The target is an OmpR/PhoB-type domain-containing protein from bacteria.

Target sequence: MFVRWPAQIDLRNRCKRDGVPRLLVVEAGARPPVCNDPFEDWVRAPISREDLDARVKALQNRLDDRQIPTLDSAGTLSYGPHSITISNVQTELMELLIEHFGEVVYRHELTQRLAERVQRPTRNSLDLHIMRLRRRLLPTDLVIRTAWGRGYALETEAG

Starting nanobody, numbered sequentially along its chain: EVQLVESGGGVVQPGGSLRLSCAASGFKINTSFMYWYRQAAGIERELIASISLTGSTDYVDSVKGRFTISRDNSENTMYLQMNSLRAEDTGLYYCAKRKRGAGAGRPPDEDAYYWGQGTLVTVSS

Structure prediction before any mutation:
């Protein structure tokens, strides 16, 4: 996501809340932002395509280096010092949420995953499964954030 | 830096077998979905197999029962065992890993994935 800085500060804040990686394009004469978030970087325009591509690649590499939760075939979810066991349905949701850690996963992607992988259709809505998964995550540093109108994101609690 | 290196391609007769390897570096292979794609001449890359974080596998119908995806976490390597090869299996085979932060783009969006260089498989009599 490219964000004009400081003109699109509201977009930056939404991207941060939604866990969307972003590159802040600093307007001429503006002070550069402070980017403490590994999913965020900045550049000053004008910038060549080659230089822009290098900055985007560097940002992607930092995202891939970040510690992420792990999940095994027994349904054991691990993050930092915490480890919990989750159900088969919860495993299918968490695999997709972990694959997109820090990003919004759309509702239709989550429902499609359940439809493809669960042998018996569940009557429970996606929202009910997410509510139960949130309860399972309470002893961990992981949270599931609702991105209203879009879906859900798996994130770590700040700090 | 994420890097993927395919190997094991070659020329085989119809009905033959090959085992492809994808050596990964820059991440642990069991923390991400991993994919095999293939590309025949003049055609877009097509997804053929995937393996999830938990080791769950999926295949397109044209390779089901003939191809087996697996991984060795200690060697950080994914494999594709290809049996009962057919002429239509000829192509360039790629392993792939989705870039984090790329969004829910459609495969095969080249900018959404890390790709290897590919390994050529030729099935001919």
């Amino acid at each position: 996501m490219f964000v004009r800085w400081p003109a699109q500060i509201d977009l930056r804040n939404r991207c941060k809340r939604d866990g969307v990686p972003r590159l802040l394009v600093v307007e001429a004469g503006a002070r550069p932002p402070v980017c403490n978030d590994p999913f965020e970087d900045w550049v000053r325009a004008p910038i060549s395509r080659e230089d822009l591509d290098a900055r985007v690649k560097a940002l992607q590499n930092r995202l891939d280096d970040r510690q992420i939760p792990t999940l095994d075939s027994a349904g054991t979810l691990s993050y930092g010092p915490h480890s919990i066991t989750i159900s088969n349905v919860q495993t299918e949701l968490m695999e997709l949420l972990i694959e997109h850690f820090g990003e919004v996963v759309y509702r239709h992607e989550l429902t499609q995953r359940l439809a493809e992988r669960v042998q018996r259709p569940t009557r429970n809505s996606l929202d009910l499964h997410i509510m139960r998964l949130r309860r399972r995550l309470l002893p961990t540093d992981l949270v599931i954030r609702t991105a209203w109108g879009r879906g859900y994101a798996l994130e770590t609690e700040a700090g | 830096e994420v890097q993927l290196v395919e190997s094991g391609g070659g020329v085989v007769q119809p009905g033959g077998s090959l085992r492809l390897s994808c050596a990964a570096s820059g991440f642990k292979i069991n923390t991400s979905f991993m994919y095999w794609y293939r590309q025949a001449a003049g055609i877009e890359r097509e997804l053929i197999a995937s393996i999830s974080l938990t080791g769950s596998t999926d295949y397109v119908d044209s390779v089901k029962g003939r191809f087996t995806i697996s991984r060795d976490n200690s060697e950080n390597t994914m494999y594709l065992q290809m049996n009962s090869l057919r002429a239509e299996d000829t192509g360039l085979y790629y392993c792939a890993k989705r870039k984090r932060g790329a969004g829910a783009g459609r495969p095969p969006d080249e900018d959404a994935y890390y790709w290897g260089q590919g390994t050529l498989v030729t099935v001919s009599s």

All structures and binding outcomes described here are computed predictions rather than measurements.

## Variant 1

When binder leucine 53 is mutated to threonine and threonine 57 to tyrosine, predicted binding weakens sharply. Leu53 originally rests against target Ile98 and hydrogen-bonds through its backbone to target Glu95, while Thr57 only grazes target Arg117. The variant cannot be placed reliably, so lost hydrophobic packing is only a possible cause. The starting design remains the parent sequence.

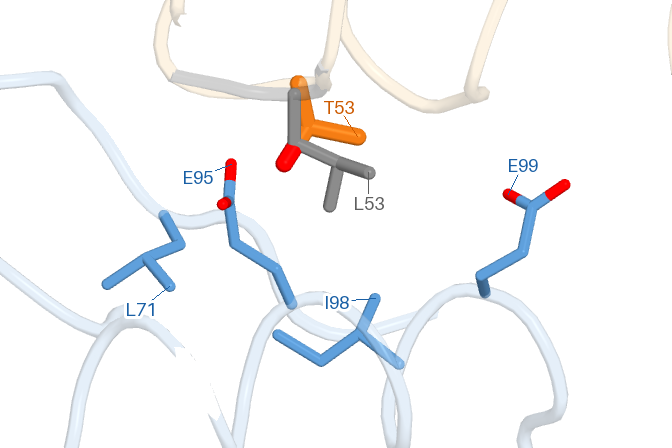
Leucine 53 to threonine on the parent pose, with the old side chain gray, the new one orange, and target Leu71, Glu95, Ile98 and Glu99 blue. These views use one predicted model apiece and draw its polar contacts as dashes; the text counts only contacts that most of the models share.

## Variant 2

Mutating serine 56 to arginine, alanine 104 to serine and glutamate 110 to leucine appears to help modelled binding. Previously marginal, position 56 now forms a salt bridge with target Glu92. Binder Ser104 lies against target His100 and hydrogen-bonds to target Glu109 and the target's Val104 backbone. Position 110 makes no lasting contact either way. The new polar interactions plausibly contribute, and all three mutations are carried forward.

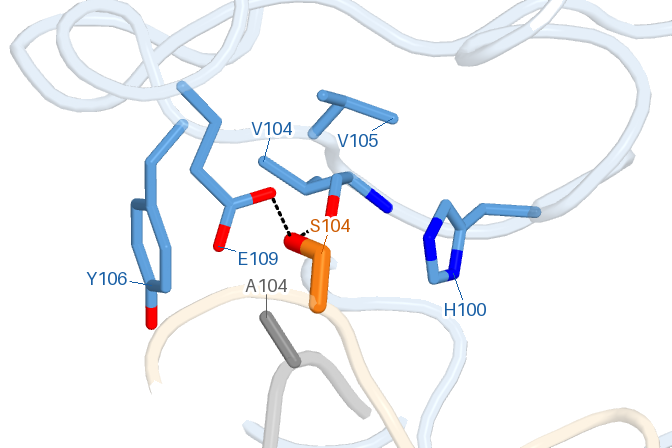
Alanine 104 to serine, with target His100, Val104 and Glu109.

## Variant 3

If serine 52 is changed to proline and threonine 54 to serine, predicted binding falls steeply. Proline touches target Glu95 but lacks the hydroxyl that bonded to it, whereas Ser54 keeps its hydrogen bonds there. Bonds to target Gln60, Glu99 and Glu109 also disappear, apparently outweighing new ones from binder Arg56. Neither mutation is kept.

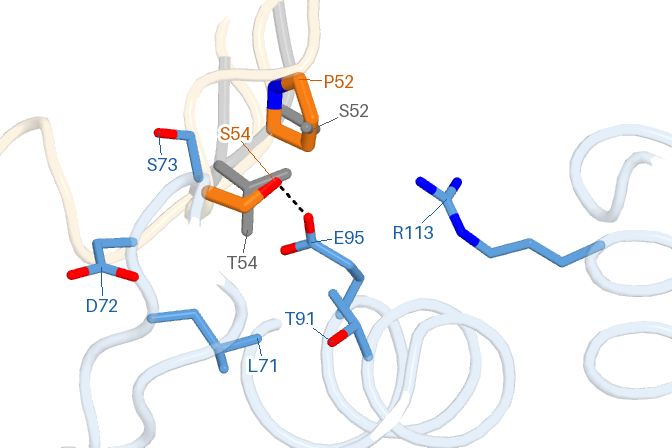
Serine 52 to proline and threonine 54 to serine, with target Leu71, Asp72, Ser73 and Glu95.

## Variant 4

For glycine 101 to tryptophan with glycine 103 to threonine, computed affinity is essentially flat. Both glycines had backbone hydrogen bonds to target Glu103. These vanish, while Trp101 settles against target Pro21, Val56, Gln60 and Leu63. Added packing may offset the lost bonds, and the parent sequence stands.

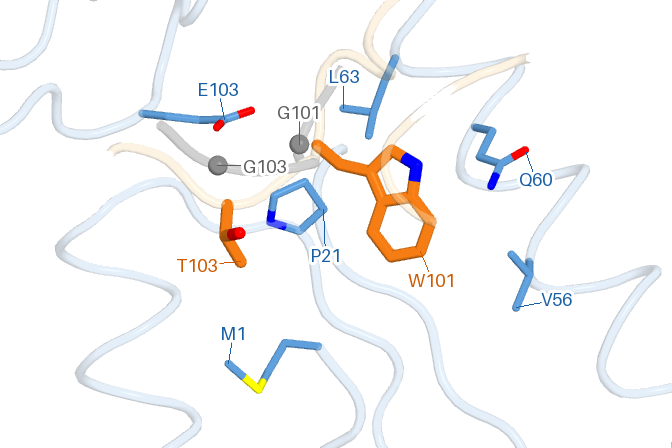
Glycine 101 to tryptophan and glycine 103 to threonine, with target Pro21, Gln60, Leu63 and Glu103.

## Variant 5

When serine 52 to asparagine, arginine 56 to lysine and arginine 100 to tyrosine are applied, binding is expected to weaken greatly. The parent residues bond to target Glu95, Glu92 and the Ile98 and Glu99 backbone, respectively. No dependable pose emerges to show which loss matters.

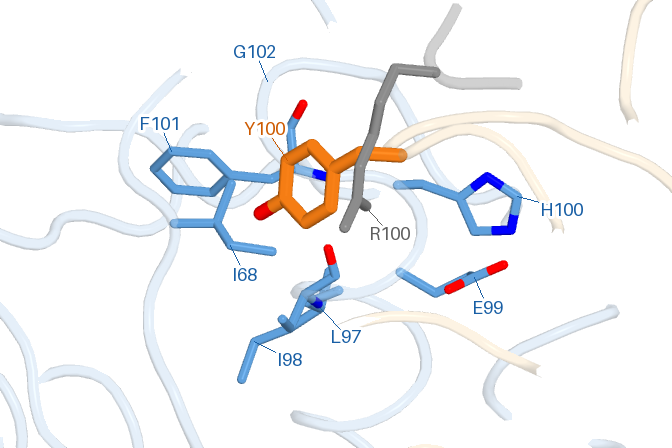
Arginine 100 to tyrosine on the parent pose, with target Ile68, Ile98 and Glu99.

## Variant 6

Mutating phenylalanine 33 to leucine and serine 52 to glutamine appears to hurt predicted binding severely. Phe33 lies across target Glu95, Glu99 and Arg113, and Ser52 bonds to that same Glu95. Leucine may cover this surface less well than a flat ring, though the modelled complex is too uncertain to tell.

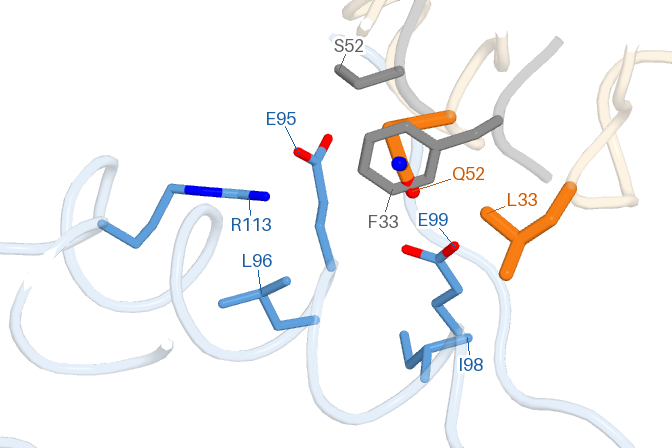
Phenylalanine 33 to leucine and serine 52 to glutamine, with target Glu95, Glu99 and Arg113.

## Variant 7

If threonine 54 is changed to tryptophan and glycine 105 to histidine, modelled binding drops sharply. Thr54 fits against target Leu71 and Asp72 while bonding to target Glu95, and the Gly105 backbone bonds to target Glu109. Bulkier residues may crowd these sites, but no reliable structure confirms this.

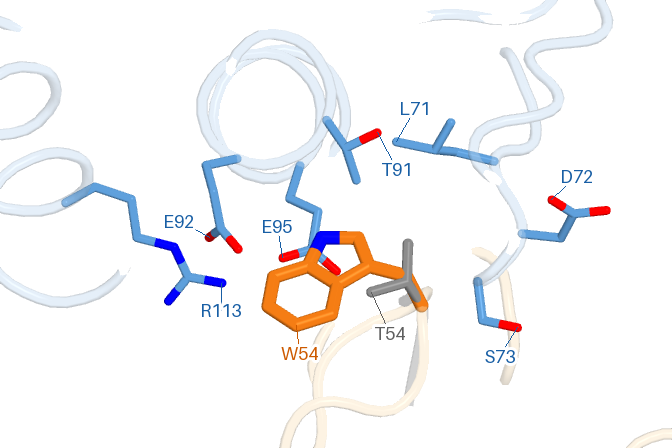
Threonine 54 to tryptophan on the parent pose, with target Leu71, Asp72 and Glu95.

## Variant 8

For threonine 31 to methionine with arginine 100 to tyrosine, computed affinity is far lower. The binder shifts, and position 31 moves from target Ile68 to Thr70. Tyr100 still bonds to the target's Glu99 backbone but loses the bonds to Ile98 and Gln60. One hydroxyl probably cannot replace arginine's several donors, although Met31 may share responsibility.

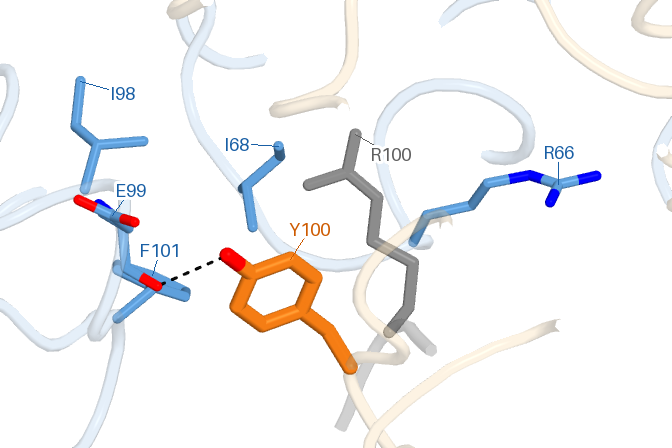
Arginine 100 to tyrosine, with the parent laid onto the new pose near target Ile68, Glu99 and Phe101.

## Variant 9

When leucine 53 to proline, arginine 56 to lysine and arginine 98 to asparagine are combined, predicted binding weakens greatly. In the parent sequence, Leu53 touches target Ile98, while Arg56 and Arg98 pair with target Glu92 and Glu99. Proline could distort the loop and asparagine removes a charge, but the variant has no trustworthy pose.

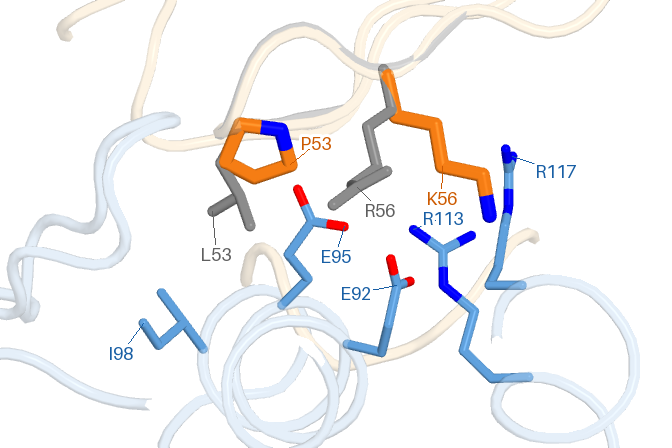
Leucine 53 to proline and arginine 56 to lysine on the parent pose, with target Glu92, Glu95 and Ile98.

## Variant 10

Mutating lysine 28 to proline and serine 52 to glutamate appears to help modelled binding. Position 28 has no persistent contact before or after. Glu52 exchanges serine's hydrogen bond to target Glu95 for salt bridges with target Arg113 and Arg117, which presumably outweigh repulsion from the target's nearby Glu92 and Glu95. Binder Phe33 also gains contact with target Leu96. Both mutations join the parent sequence.

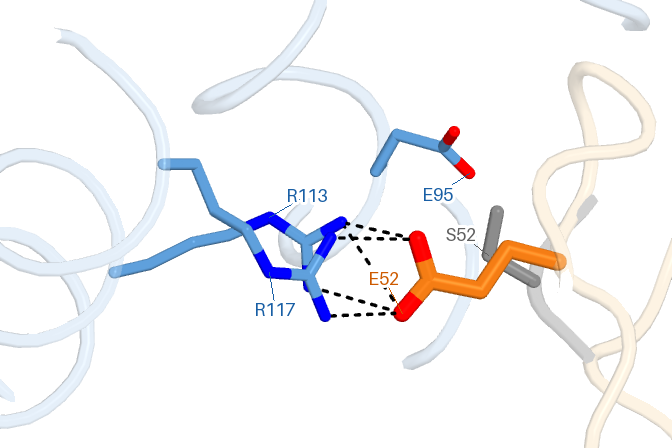
Serine 52 to glutamate, with target Glu95, Arg113 and Arg117.

## Variant 11

If arginine 98 is changed to asparagine and arginine 100 to glycine, predicted binding falls steeply. Arg98 had paired with target Glu99 and Glu103 and bonded to target His100, while Arg100 held the target's Ile98 and Glu99 backbone. The replacements scarcely reach this acidic patch and the binder shifts, suggesting that the arginines anchor it.

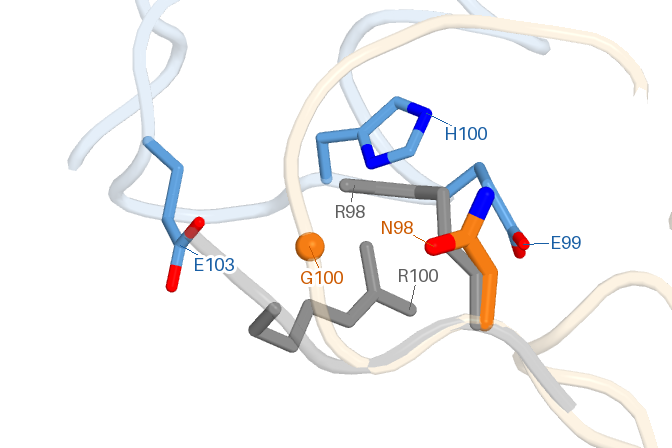
Arginine 98 to asparagine and arginine 100 to glycine, with the parent laid onto the new pose near target Glu99, His100 and Glu103.

## Variant 12

For serine 32 to tyrosine, arginine 56 to aspartate and glycine 103 to asparagine, computed affinity is far lower. Binder Ser32 and Gly103 only brush the target in the parent sequence, where Arg56 now lies against the like-charged target Arg117. These contacts do not explain the loss, and the variant's placement is uncertain.

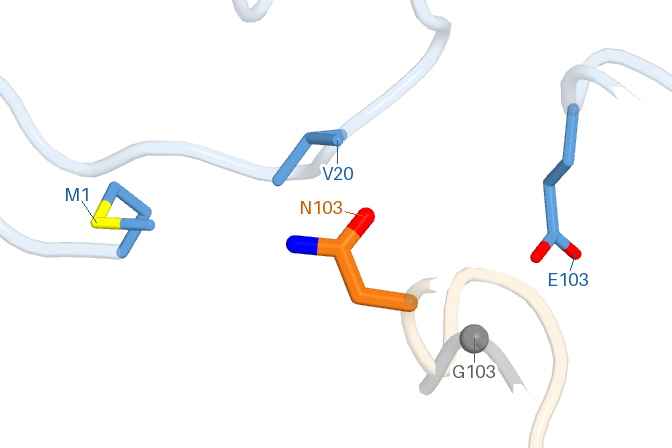
Glycine 103 to asparagine on the parent pose, with target Met1, Val20 and Glu103.

## Variant 13

When arginine 98 to asparagine is paired with glycine 101 to isoleucine, binding is expected to weaken. Asn98 again forfeits the salt bridges, and Ile101 loses glycine's backbone bond to target Glu103. The decline is milder than in variant 11, perhaps because binder Arg100 remains.

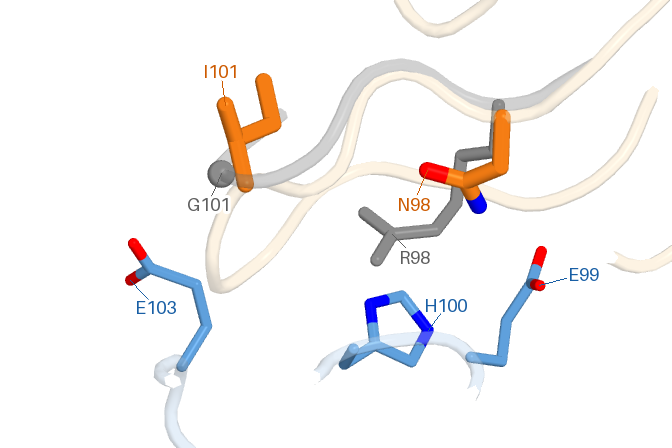
Arginine 98 to asparagine and glycine 101 to isoleucine, with the parent laid onto the new pose near target Glu99, His100 and Glu103.

## Variant 14

Mutating serine 32 to lysine and phenylalanine 33 to asparagine appears to hurt predicted binding severely. Ser32 is peripheral, but Phe33 covers target Glu95, Leu96 and Glu99. As in variant 6, no credible pose remains, which suggests a need for the ring without isolating its effect.

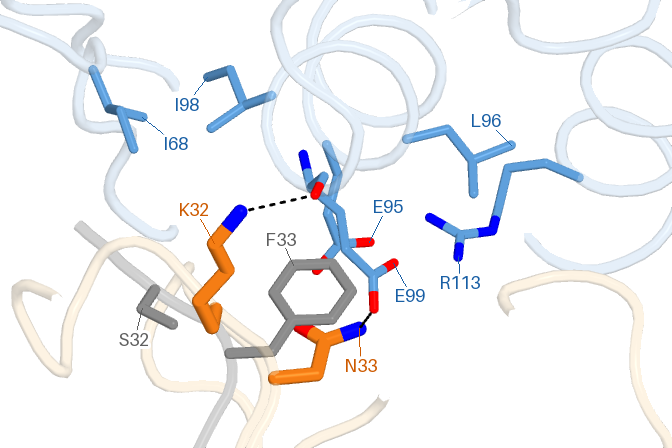
Serine 32 to lysine and phenylalanine 33 to asparagine, with target Glu95, Leu96 and Glu99.

## Variant 15

If glutamate 52 is changed to glycine, glycine 103 to leucine and tyrosine 114 to threonine, modelled binding drops sharply. Gly52 cannot bridge to target Arg113 and Arg117, Thr114 loses tyrosine's packing and hydrogen bond with target Asp64, and Leu103 finds no stable partner. The binder shifts, plausibly because separate anchors are released together.

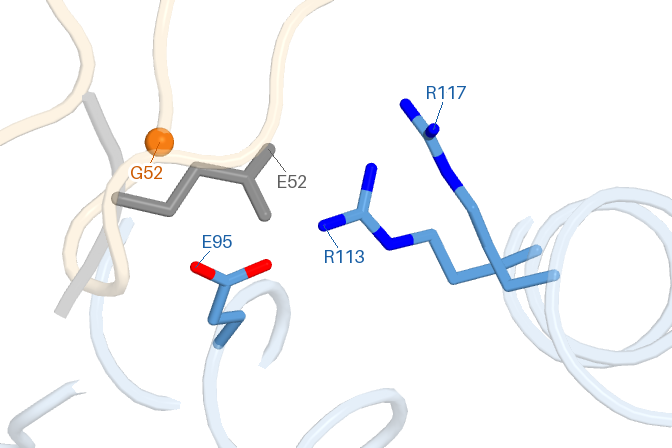
Glutamate 52 to glycine, with target Glu95, Arg113 and Arg117.

## The resulting design

The best design is variant 10, which includes the mutations of variant 2 and is predicted to bind far better than the starting nanobody.

Final sequence: EVQLVESGGGVVQPGGSLRLSCAASGFPINTSFMYWYRQAAGIERELIASIELTGRTDYVDSVKGRFTISRDNSENTMYLQMNSLRAEDTGLYYCAKRKRGAGSGRPPDLDAYYWGQGTLVTVSS

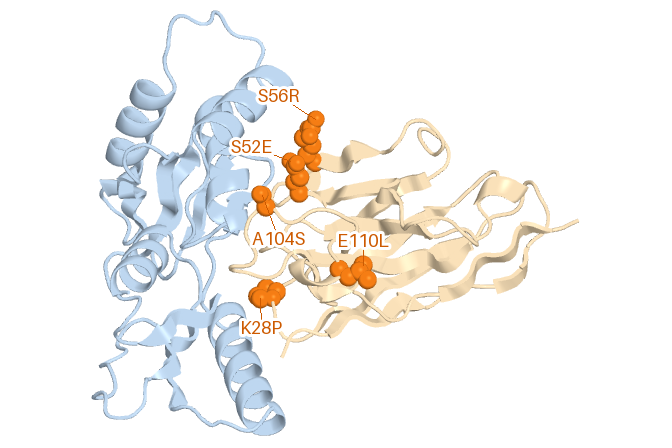
The final complex, with the target pale blue, the binder pale orange and side chains that differ from the start as orange spheres.

The predictions favor a binder gathered around the target helix bearing Glu95 and Glu99. The binder's aromatic Phe33 and aliphatic Leu53 supply packing, its compact Thr54 supplies hydrogen bonds, and its Glu52 reaches target Arg113 and Arg117. Long, cationic donors at binder positions 98 and 100 suit the target's acidic side chains and backbone carbonyls, while binder Tyr114 engages target Asp64.

The predictions disfavor removing the ring at 33, replacing either of those arginines, adding bulk at 54, or placing proline, glycine or an amide at 52. Because every variant combines mutations, each of these preferences remains an inference.